# Tuning a minibinder against a gammaproteobacterial metallophosphoesterase

The binder covered a mostly helical surface of a metallophosphoesterase from Gammaproteobacteria. This surface presented a hydrophobic patch of valine, leucine and phenylalanine, a neighboring region with exposed tryptophans, and charged side chains on its helices and loops.

Target sequence: MMLLQAESNSYGRDFVVGDIHGYYQLLIRELERVDFDRKHDRLFAVGDLIDRGPDSLACISLLGEDWFYAVRGNHEQMMINALSRDDEVLYQLWLFNGGGWSSEWDRATLKALAERLDELLPLAIEVDTPWGRLGIVHAEPGSEWGADNFADTQRLLWSREGVWQEKTTSCRNIDLVVVGHTPVERPVLLGNVLHIDTGAFCTGKLTLMPLESVFQLRSLSSAK

Starting 64-residue minibinder: MEIIEFLDFYLSPPAREKLSEEEIEKLYDLAAEAEETRDPKSAKRFISYLKYLRKKYKDVPFFF

Folding the sequences together gives this model.
Amino acid sequence: MMLLQAESNSYGRDFVVGDIHGYYQLLIRELERVDFDRKHDRLFAVGDLIDRGPDSLACISLLGEDWFYAVRGNHEQMMINALSRDDEVLYQLWLFNGGGWSSEWDRATLKALAERLDELLPLAIEVDTPWGRLGIVHAEPGSEWGADNFADTQRLLWSREGVWQEKTTSCRNIDLVVVGHTPVERPVLLGNVLHIDTGAFCTGKLTLMPLESVFQLRSLSSAK
Amino acid sequence: MEIIEFLDFYLSPPAREKLSEEEIEKLYDLAAEAEETRDPKSAKRFISYLKYLRKKYKDVPFFF
Repeated sequence: MMLLQAESNSYGRDFVVGDIHGYYQLLIRELERVDFDRKHDRLFAVGDLIDRGPDSLACISLLGEDWFYAVRGNHEQMMINALSRDDEVLYQLWLFNGGGWSSEWDRATLKALAERLDELLPLAIEVDTPWGRLGIVHAEPGSEWGADNFADTQRLLWSREGVWQEKTTSCRNIDLVVVGHTPVERPVLLGNVLHIDTGAFCTGKLTLMPLESVFQLRSLSSAK
Repeated sequence: MEIIEFLDFYLSPPAREKLSEEEIEKLYDLAAEAEETRDPKSAKRFISYLKYLRKKYKDVPFFF
């Protein structure tokens, strides 16, 4: 699946969350902080649910919840590629990059899990909101939003150029895009791309924001 | 391409500035050997050298 489209939530709030990296309890604390209503609210994750942290399987289990949505991160793609191809070299790279939790499980179980992740995780999500159309990709959306521009999976999953070069070029045909992947000290808006990976795995800071607040940041930015 | 591509995205610009020319050359030689052979021992040599450099330059962000 390349793009998931989510209609506007007329029953509750919508939130975005940065790279969780297996820190399930930290996510639960953030949901408690905002009094998240699992019946009416929705949470949209930027990917990288797994690896590094202690609870990768608990984070994967969130994909079974009606209120939880996620794009694919590069860490999910590393797992999928290693296991779907039975490639020991890719598996070793994944282990090096935080996939060590997998050593506790047999290969058949991991393979079935990777197949489910490949089915459940789109490359992009588009959410209708009262404030505009929001895009979500893991790393960087490129210069134009749309399925025709999602063929460059390396940009969508791996690119860090926006943060490293402080790019302010906007992504066209979308009001705002939220991304993770490249840790930042605080959420930063570059053009219309909001970077919310605050490095939970190394700082203990997991950014979870209501979409109303996300669009307020864009409003303040465009005032000058 | 997969292992070389991994290295291309793994080495941040600060890491590329801090590593010596010899260290960068060795990283790419090890990555190329692992990619060409698809031998788990070659992959382990590449990963061991990455781990060594990460420890040597612990104040430099190497990340994915």

All structures and binding outcomes here were computed predictions, and none was measured experimentally.

In the starting model, binder helices 1 and 4 lay across target V89, L93 and F96, while binder S12 and P13 rested on target W164. Binder E2 and R38 formed salt bridges with target R85 and D87, respectively. Each mutant carried swaps in the binder and was compared with the baseline, meaning the best design up to that point.

## 1. P13→N and R38→I

The mutant with P13→N and R38→I was predicted to bind far worse than the starting baseline. P13, in helix 2, had rested against target W164, and the loop residue R38 had paired with target D87. Asparagine lacks proline's nonpolar ring, and isoleucine cannot form a salt bridge. Either loss could have mattered, but the mutant could not be placed reliably on the target, so its contacts were unknown.

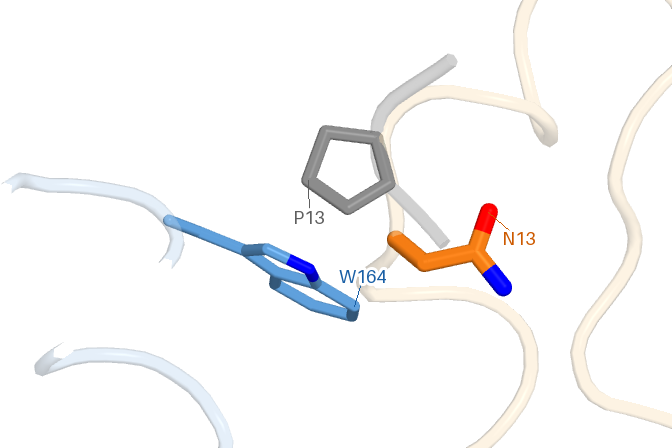
P13→N beside target W164, with the old side chain in gray, the new one in orange and the target in blue. Dashes in these pictures mark polar contacts in a single prediction; a bond that most other predictions lack is treated as absent in the text.

## 2. I3→L and F6→M

Swapping I3→L and F6→M in helix 1 was predicted to diminish binding. I3 had touched target V89, and F6 had sat among target M78, L93 and F96. Both replacements were hydrophobic, which suggested a problem of shape, although no trustworthy complex emerged to show which swap was responsible.

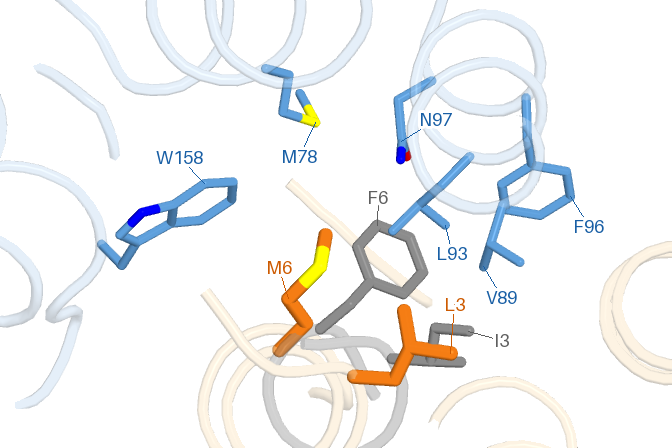
F6→M and I3→L with target M78, V89, L93, F96 and W158.

## 3. E2→K and P13→A

With E2→K and P13→A, the binder was predicted to bind much worse. E2, in helix 1, had formed a salt bridge with target R85 while lying against target L90 and near the like-charged target D87. Lysine might have suited the aspartate, but it could not pair with the arginine. Alanine also offered target W164 less surface than proline. These remained inferences, since the mutant's position was uncertain.

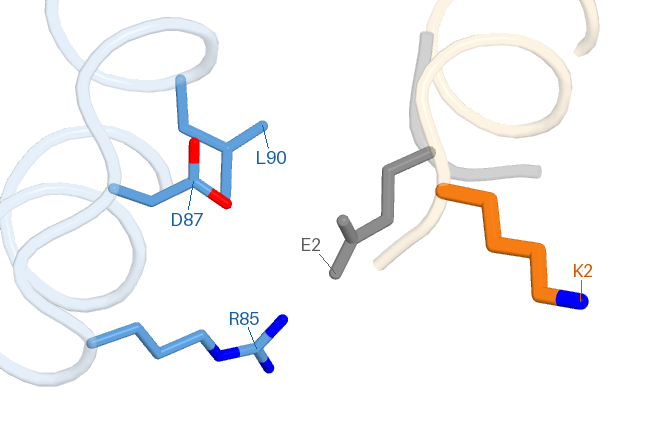
E2→K with target R85, D87 and L90.

## 4. I47→V and K51→F

The helix 4 swaps I47→V and K51→F were predicted to diminish binding sharply. I47 had fitted against target Q92, L93 and F96, and K51 had leaned on the same phenylalanine. No dependable binding mode was found. The shorter valine may have left a gap, or the rigid new ring may have fitted less easily than a flexible lysine.

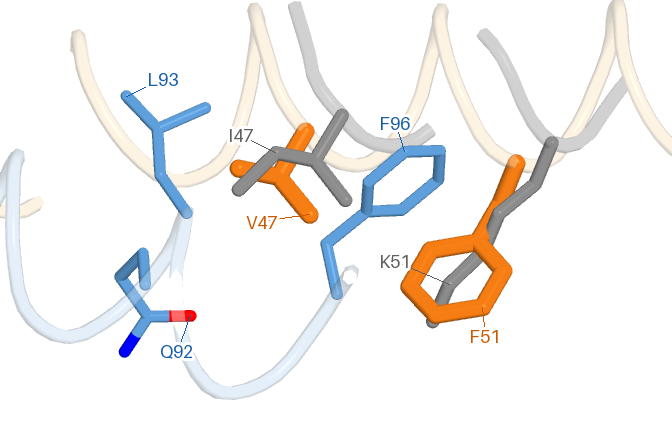
I47→V and K51→F with target Q92, L93 and F96.

## 5. Y10→N, R38→K and A43→L

A mutant combining Y10→N, R38→K and A43→L was predicted to bind worse. Y10 in helix 1 had contacted target F96, R38 had paired with target D87, and A43 in helix 4 had met target V89. Lysine preserved the charge, whereas asparagine removed a ring and leucine added bulk at a close contact. Crowding was plausible, but the complex was too uncertain to confirm it.

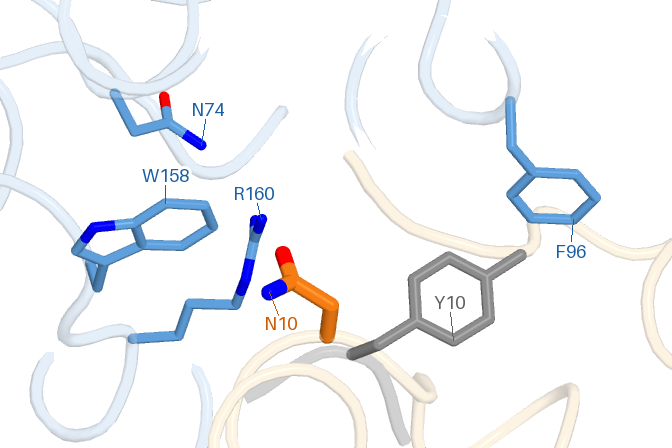
Y10→N with target N74, F96, W158 and R160.

## 6. F6→G and F64→E

Together, F6→G and F64→E were predicted to diminish binding greatly. Glycine removed the side chain that had covered target M78, L93 and F96, and it tends to loosen helices. The C-terminal F64 had hydrogen-bonded to target R52 and R160 through its backbone. Glutamate might seem suited to those arginines, yet this mutant, stripped of both rings, found no convincing position on the target.

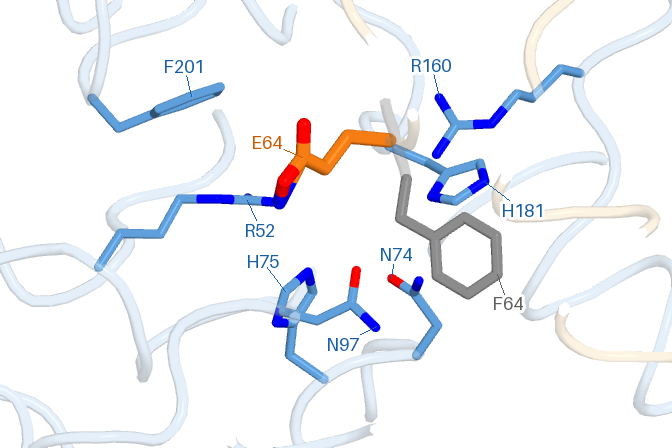
F64→E with target R52, N74, H75, N97 and R160.

## 7. F46→Y and L50→M

The F46→Y and L50→M mutant was predicted to bind worse. In helix 4, F46 had pressed against target L93 and L50 against target F96. An added hydroxyl and a more flexible chain may have matched this nonpolar patch less well, though the new contacts could not be established.

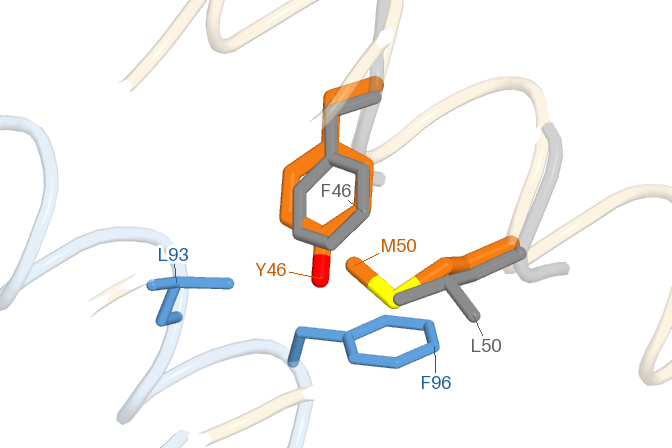
L50→M and F46→Y with target L93 and F96.

## 8. E2→L, F46→Y and F64→Y

Introducing E2→L, F46→Y and F64→Y gave a mutant predicted to bind far worse. Leucine could not keep the salt bridge to target R85. The tyrosines added hydroxyls where F46 had met target L93 and where F64 had lain by target R52 and R160. Without a reliable model of the complex, these effects could not be separated.

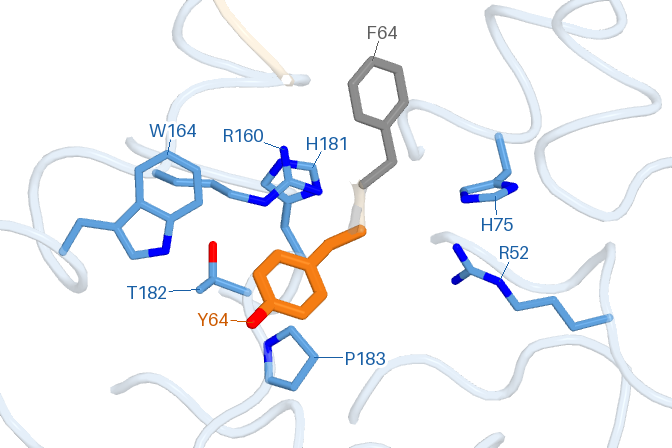
F64→Y with target R52, H75, R160, W164 and H181.

## 9. E5→N and F63→N

The swaps E5→N and F63→N were predicted to boost binding greatly. F63, in the C-terminal loop, had made no consistent contact, whereas N63 lay against target R160 and hydrogen-bonded to it. Position 5 in helix 1 only grazed target Q154, both before and after. Elsewhere, binder E2 no longer sat close to the like charge of target D87, and binder F9 lost its packing with target Q154.

The new hydrogen bond and the eased repulsion were plausible reasons for the gain, though neither swap was tested alone. This mutant became the baseline.

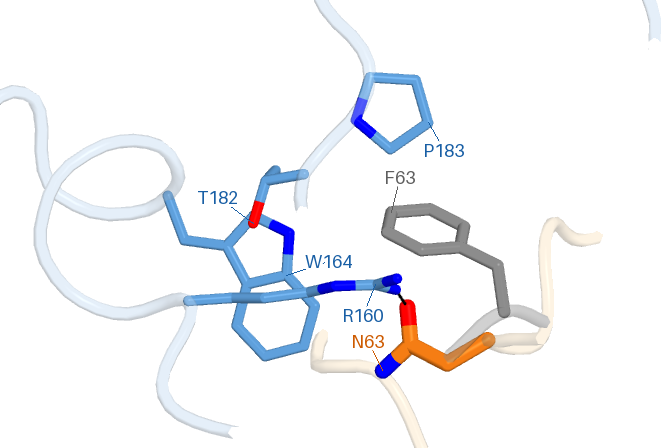
F63→N with target R160, W164, T182 and P183.

## 10. F6→M, Y10→S and A34→V

With F6→M, Y10→S and A34→V, the binder was predicted to bind better. In the baseline, F6 had reached target M78, L93, F96, N97 and W158, of which M6 kept M78 and W158. S10 gave up the tyrosine's contact with target F96 and just brushed target W164. V34, in helix 3, made slight contact with target V89, where alanine had made no lasting contact.

Binder I3 lost its packing against target V89, but binder F9 now met target S159, and the backbones of binder F9 and N63 hydrogen-bonded to target R160. Smaller side chains on helix 1 may have let the binder settle toward that arginine. F6→M had also appeared in the unfavorable mutant 2, so the accompanying residues evidently mattered. All three swaps were carried forward.

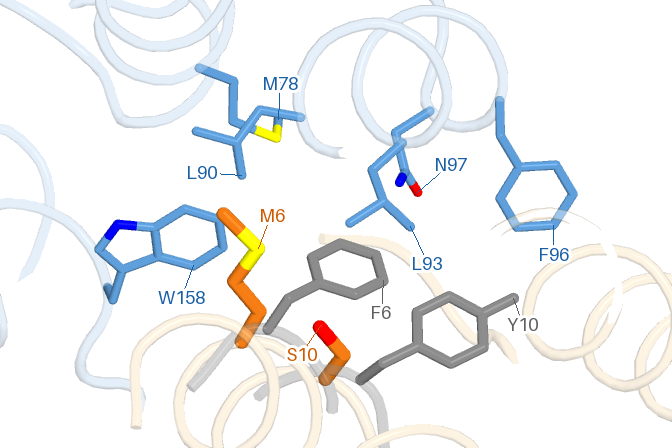
F6→M and Y10→S with target M78, L93, F96, N97 and W158.

## 11. P40→L and F62→M

Adding P40→L and F62→M was predicted to boost binding. P40, in helix 4, had contacted target E88, and leucine extended that contact to target V89. Loop position 62 had no consistent partner as either residue. Meanwhile, binder N5 gained a hydrogen bond to target Q154, and binder F9 regained its packing there. Fuller coverage of the target's valine was a reasonable explanation, but an indirect effect of M62 could not be excluded. Both swaps joined the baseline.

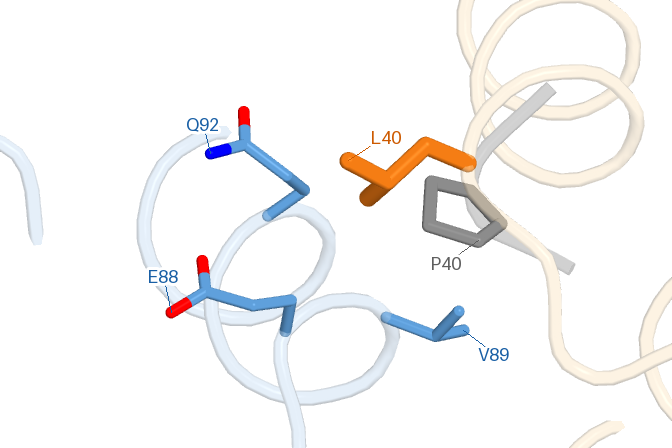
P40→L with target E88, V89 and Q92.

## 12. I3→V, L50→M and R54→Y

The mutant carrying I3→V, L50→M and R54→Y was predicted to bind worse. R54, in helix 4, had lain along target F96 and hydrogen-bonded to target N97, while Y54 held no stable contact. M50 still met target F96, and position 3 stayed marginal. The loss of arginine's long reach and hydrogen-bonding tip therefore seemed the likeliest cause.

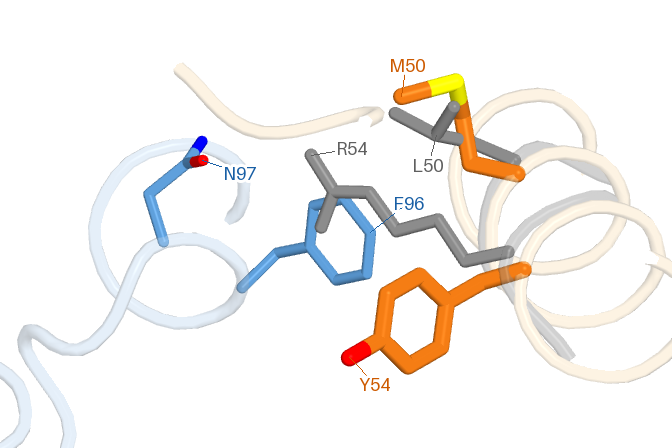
R54→Y and L50→M with target F96 and N97.

## 13. E2→I, L40→F and I47→M

Combining E2→I, L40→F and I47→M was predicted to diminish binding severely. I2 kept contact with target L90 but lost the salt bridge to target R85. F40 met target Q92 instead of E88 and V89, while M47 retained isoleucine's partners. Binder N5 also lost its hold on target Q154, as did binder A43 on target V89. These losses apparently outweighed a firmer contact between binder M6 and target M78.

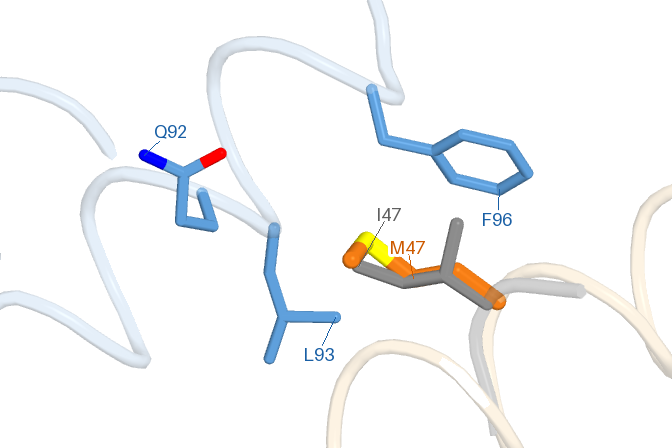
I47→M with target Q92, L93 and F96.

## 14. P13→A and I47→Y

After the swaps P13→A and I47→Y, the binder was predicted to bind much worse. A13 scarcely reached target W164, and Y47 kept target F96 but lost Q92 and L93. Binder N5 and A43 again lost their contacts with target Q154 and V89, respectively. A bulky tyrosine may have displaced helix 4 while alanine loosened the hold on the tryptophan.

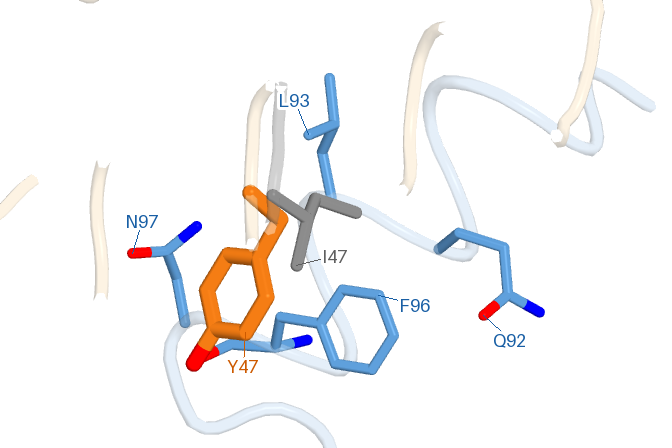
I47→Y with target Q92, L93, F96 and N97.

## 15. N5→S and R54→Y

Pairing N5→S with R54→Y was predicted to diminish binding. The shorter serine only skimmed target Q154, without asparagine's hydrogen bond, and Y54 again failed to engage target F96 or N97. Binder M6 gained packing against target M78, but binder F64 lost its backbone hydrogen bond to target R52. Both swaps removed polar contacts, so either could have contributed.

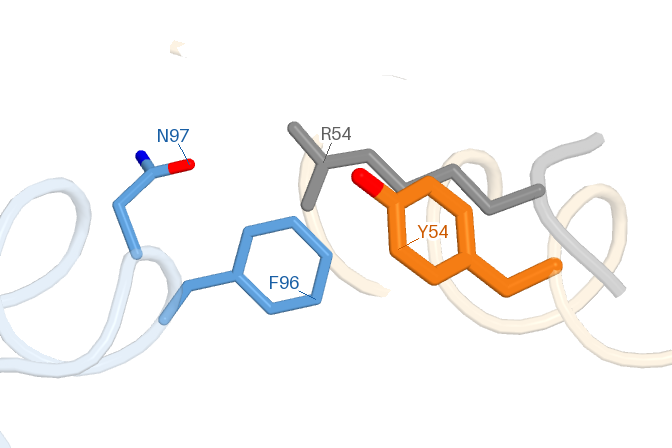
R54→Y with target F96 and N97.

## 16. P13→D and R54→Q

The P13→D and R54→Q mutant was predicted to bind far worse. D13 traded packing against target W164 for a hydrogen bond to target Q165. Q54 hardly reached target F96 and made no bond to target N97. The backbone of binder F64 gained hydrogen bonds to target N74 and N97, but binder N5 let go of target Q154, and binder N63 lost its backbone bond to target R160. The new hydrogen bonds seemed a poor exchange for the contacts lost.

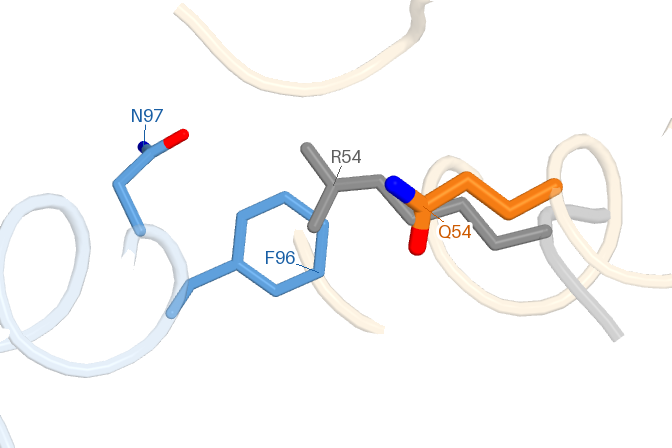
R54→Q with target F96 and N97.

## 17. L11→F and F46→I

Swapping L11→F and F46→I was predicted to diminish binding substantially. The loop residue L11 had lightly touched target W164, and F11 lost even that. I46 only grazed target L93, suggesting that it could not fill the space of the phenylalanine ring. Binder M6 gained contact with target M78, but binder F9, R54 and F64 lost interactions with target Q154, N97 and H75, respectively.

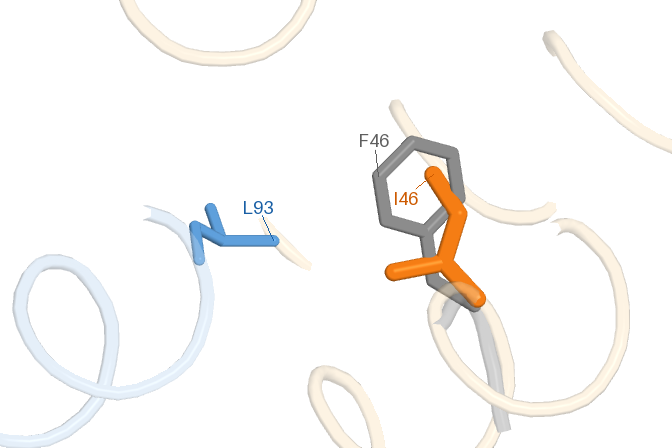
F46→I with target L93.

## 18. V34→I and N63→D

With V34→I and N63→D, the mutant was predicted to bind about as well as the baseline. I34, like valine, merely brushed target V89. D63 kept the hydrogen bond to target R160, probably because it came from the backbone and aspartate is close to asparagine in size. Neither swap was carried forward.

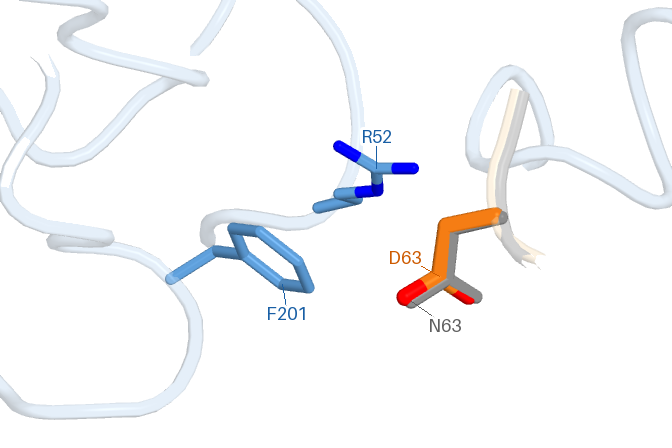
N63→D with target R52 and F201.

## The best design

Mutant 11 was the best overall and was predicted to bind far better than the start, with a confidently modelled interface. It carried E5→N, F6→M, Y10→S, A34→V, P40→L, F62→M and F63→N.

Final sequence: MEIINMLDFSLSPPAREKLSEEEIEKLYDLAAEVEETRDLKSAKRFISYLKYLRKKYKDVPMNF

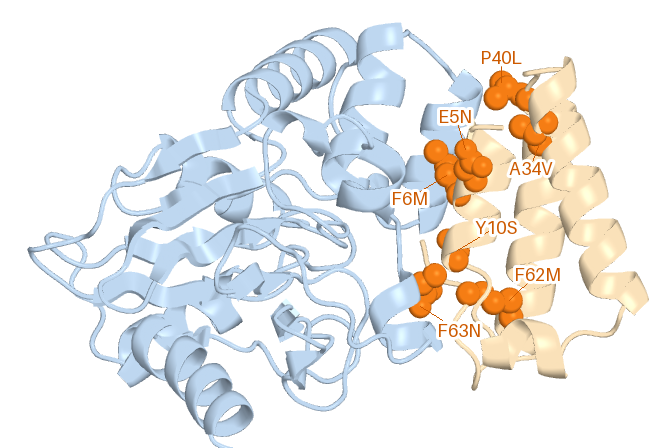
The whole final complex, with the target in pale blue, the binder in pale orange and the side chains that differ from the start as orange spheres.

## What this target wanted from a binder

Every mutant combined swaps, so preferences at single positions were inferences. The predictions favored closely fitted hydrophobic side chains along binder helix 4: L40 and a small A43 against target V89, F46 and I47 against target L93, and I47, L50 and the stem of K51 against target F96. Binder R54 completed this face by reaching target F96 and N97.

At the target's tryptophans, the predictions favored binder M6, F9 and F64 against W158, and binder S12 and P13 against W164. The preferred polar partners were an acidic E2 for target R85, a basic R38 for target D87, and the N5 amide for target Q154. The binder's backbone engaged target R160 from positions 9 and 63, and target R52 and H75 from position 64. A small polar residue, asparagine or aspartate, suited position 63.

The predictions disfavored every mutant that removed the binder's negative charge at position 2, replaced P13 or R54, or reshaped F46 or I47, even conservatively. Extra aromatic bulk was also something to avoid: each mutant that introduced phenylalanine or tyrosine was predicted to bind worse, while the favored design had shed such rings at positions 6, 10, 62 and 63.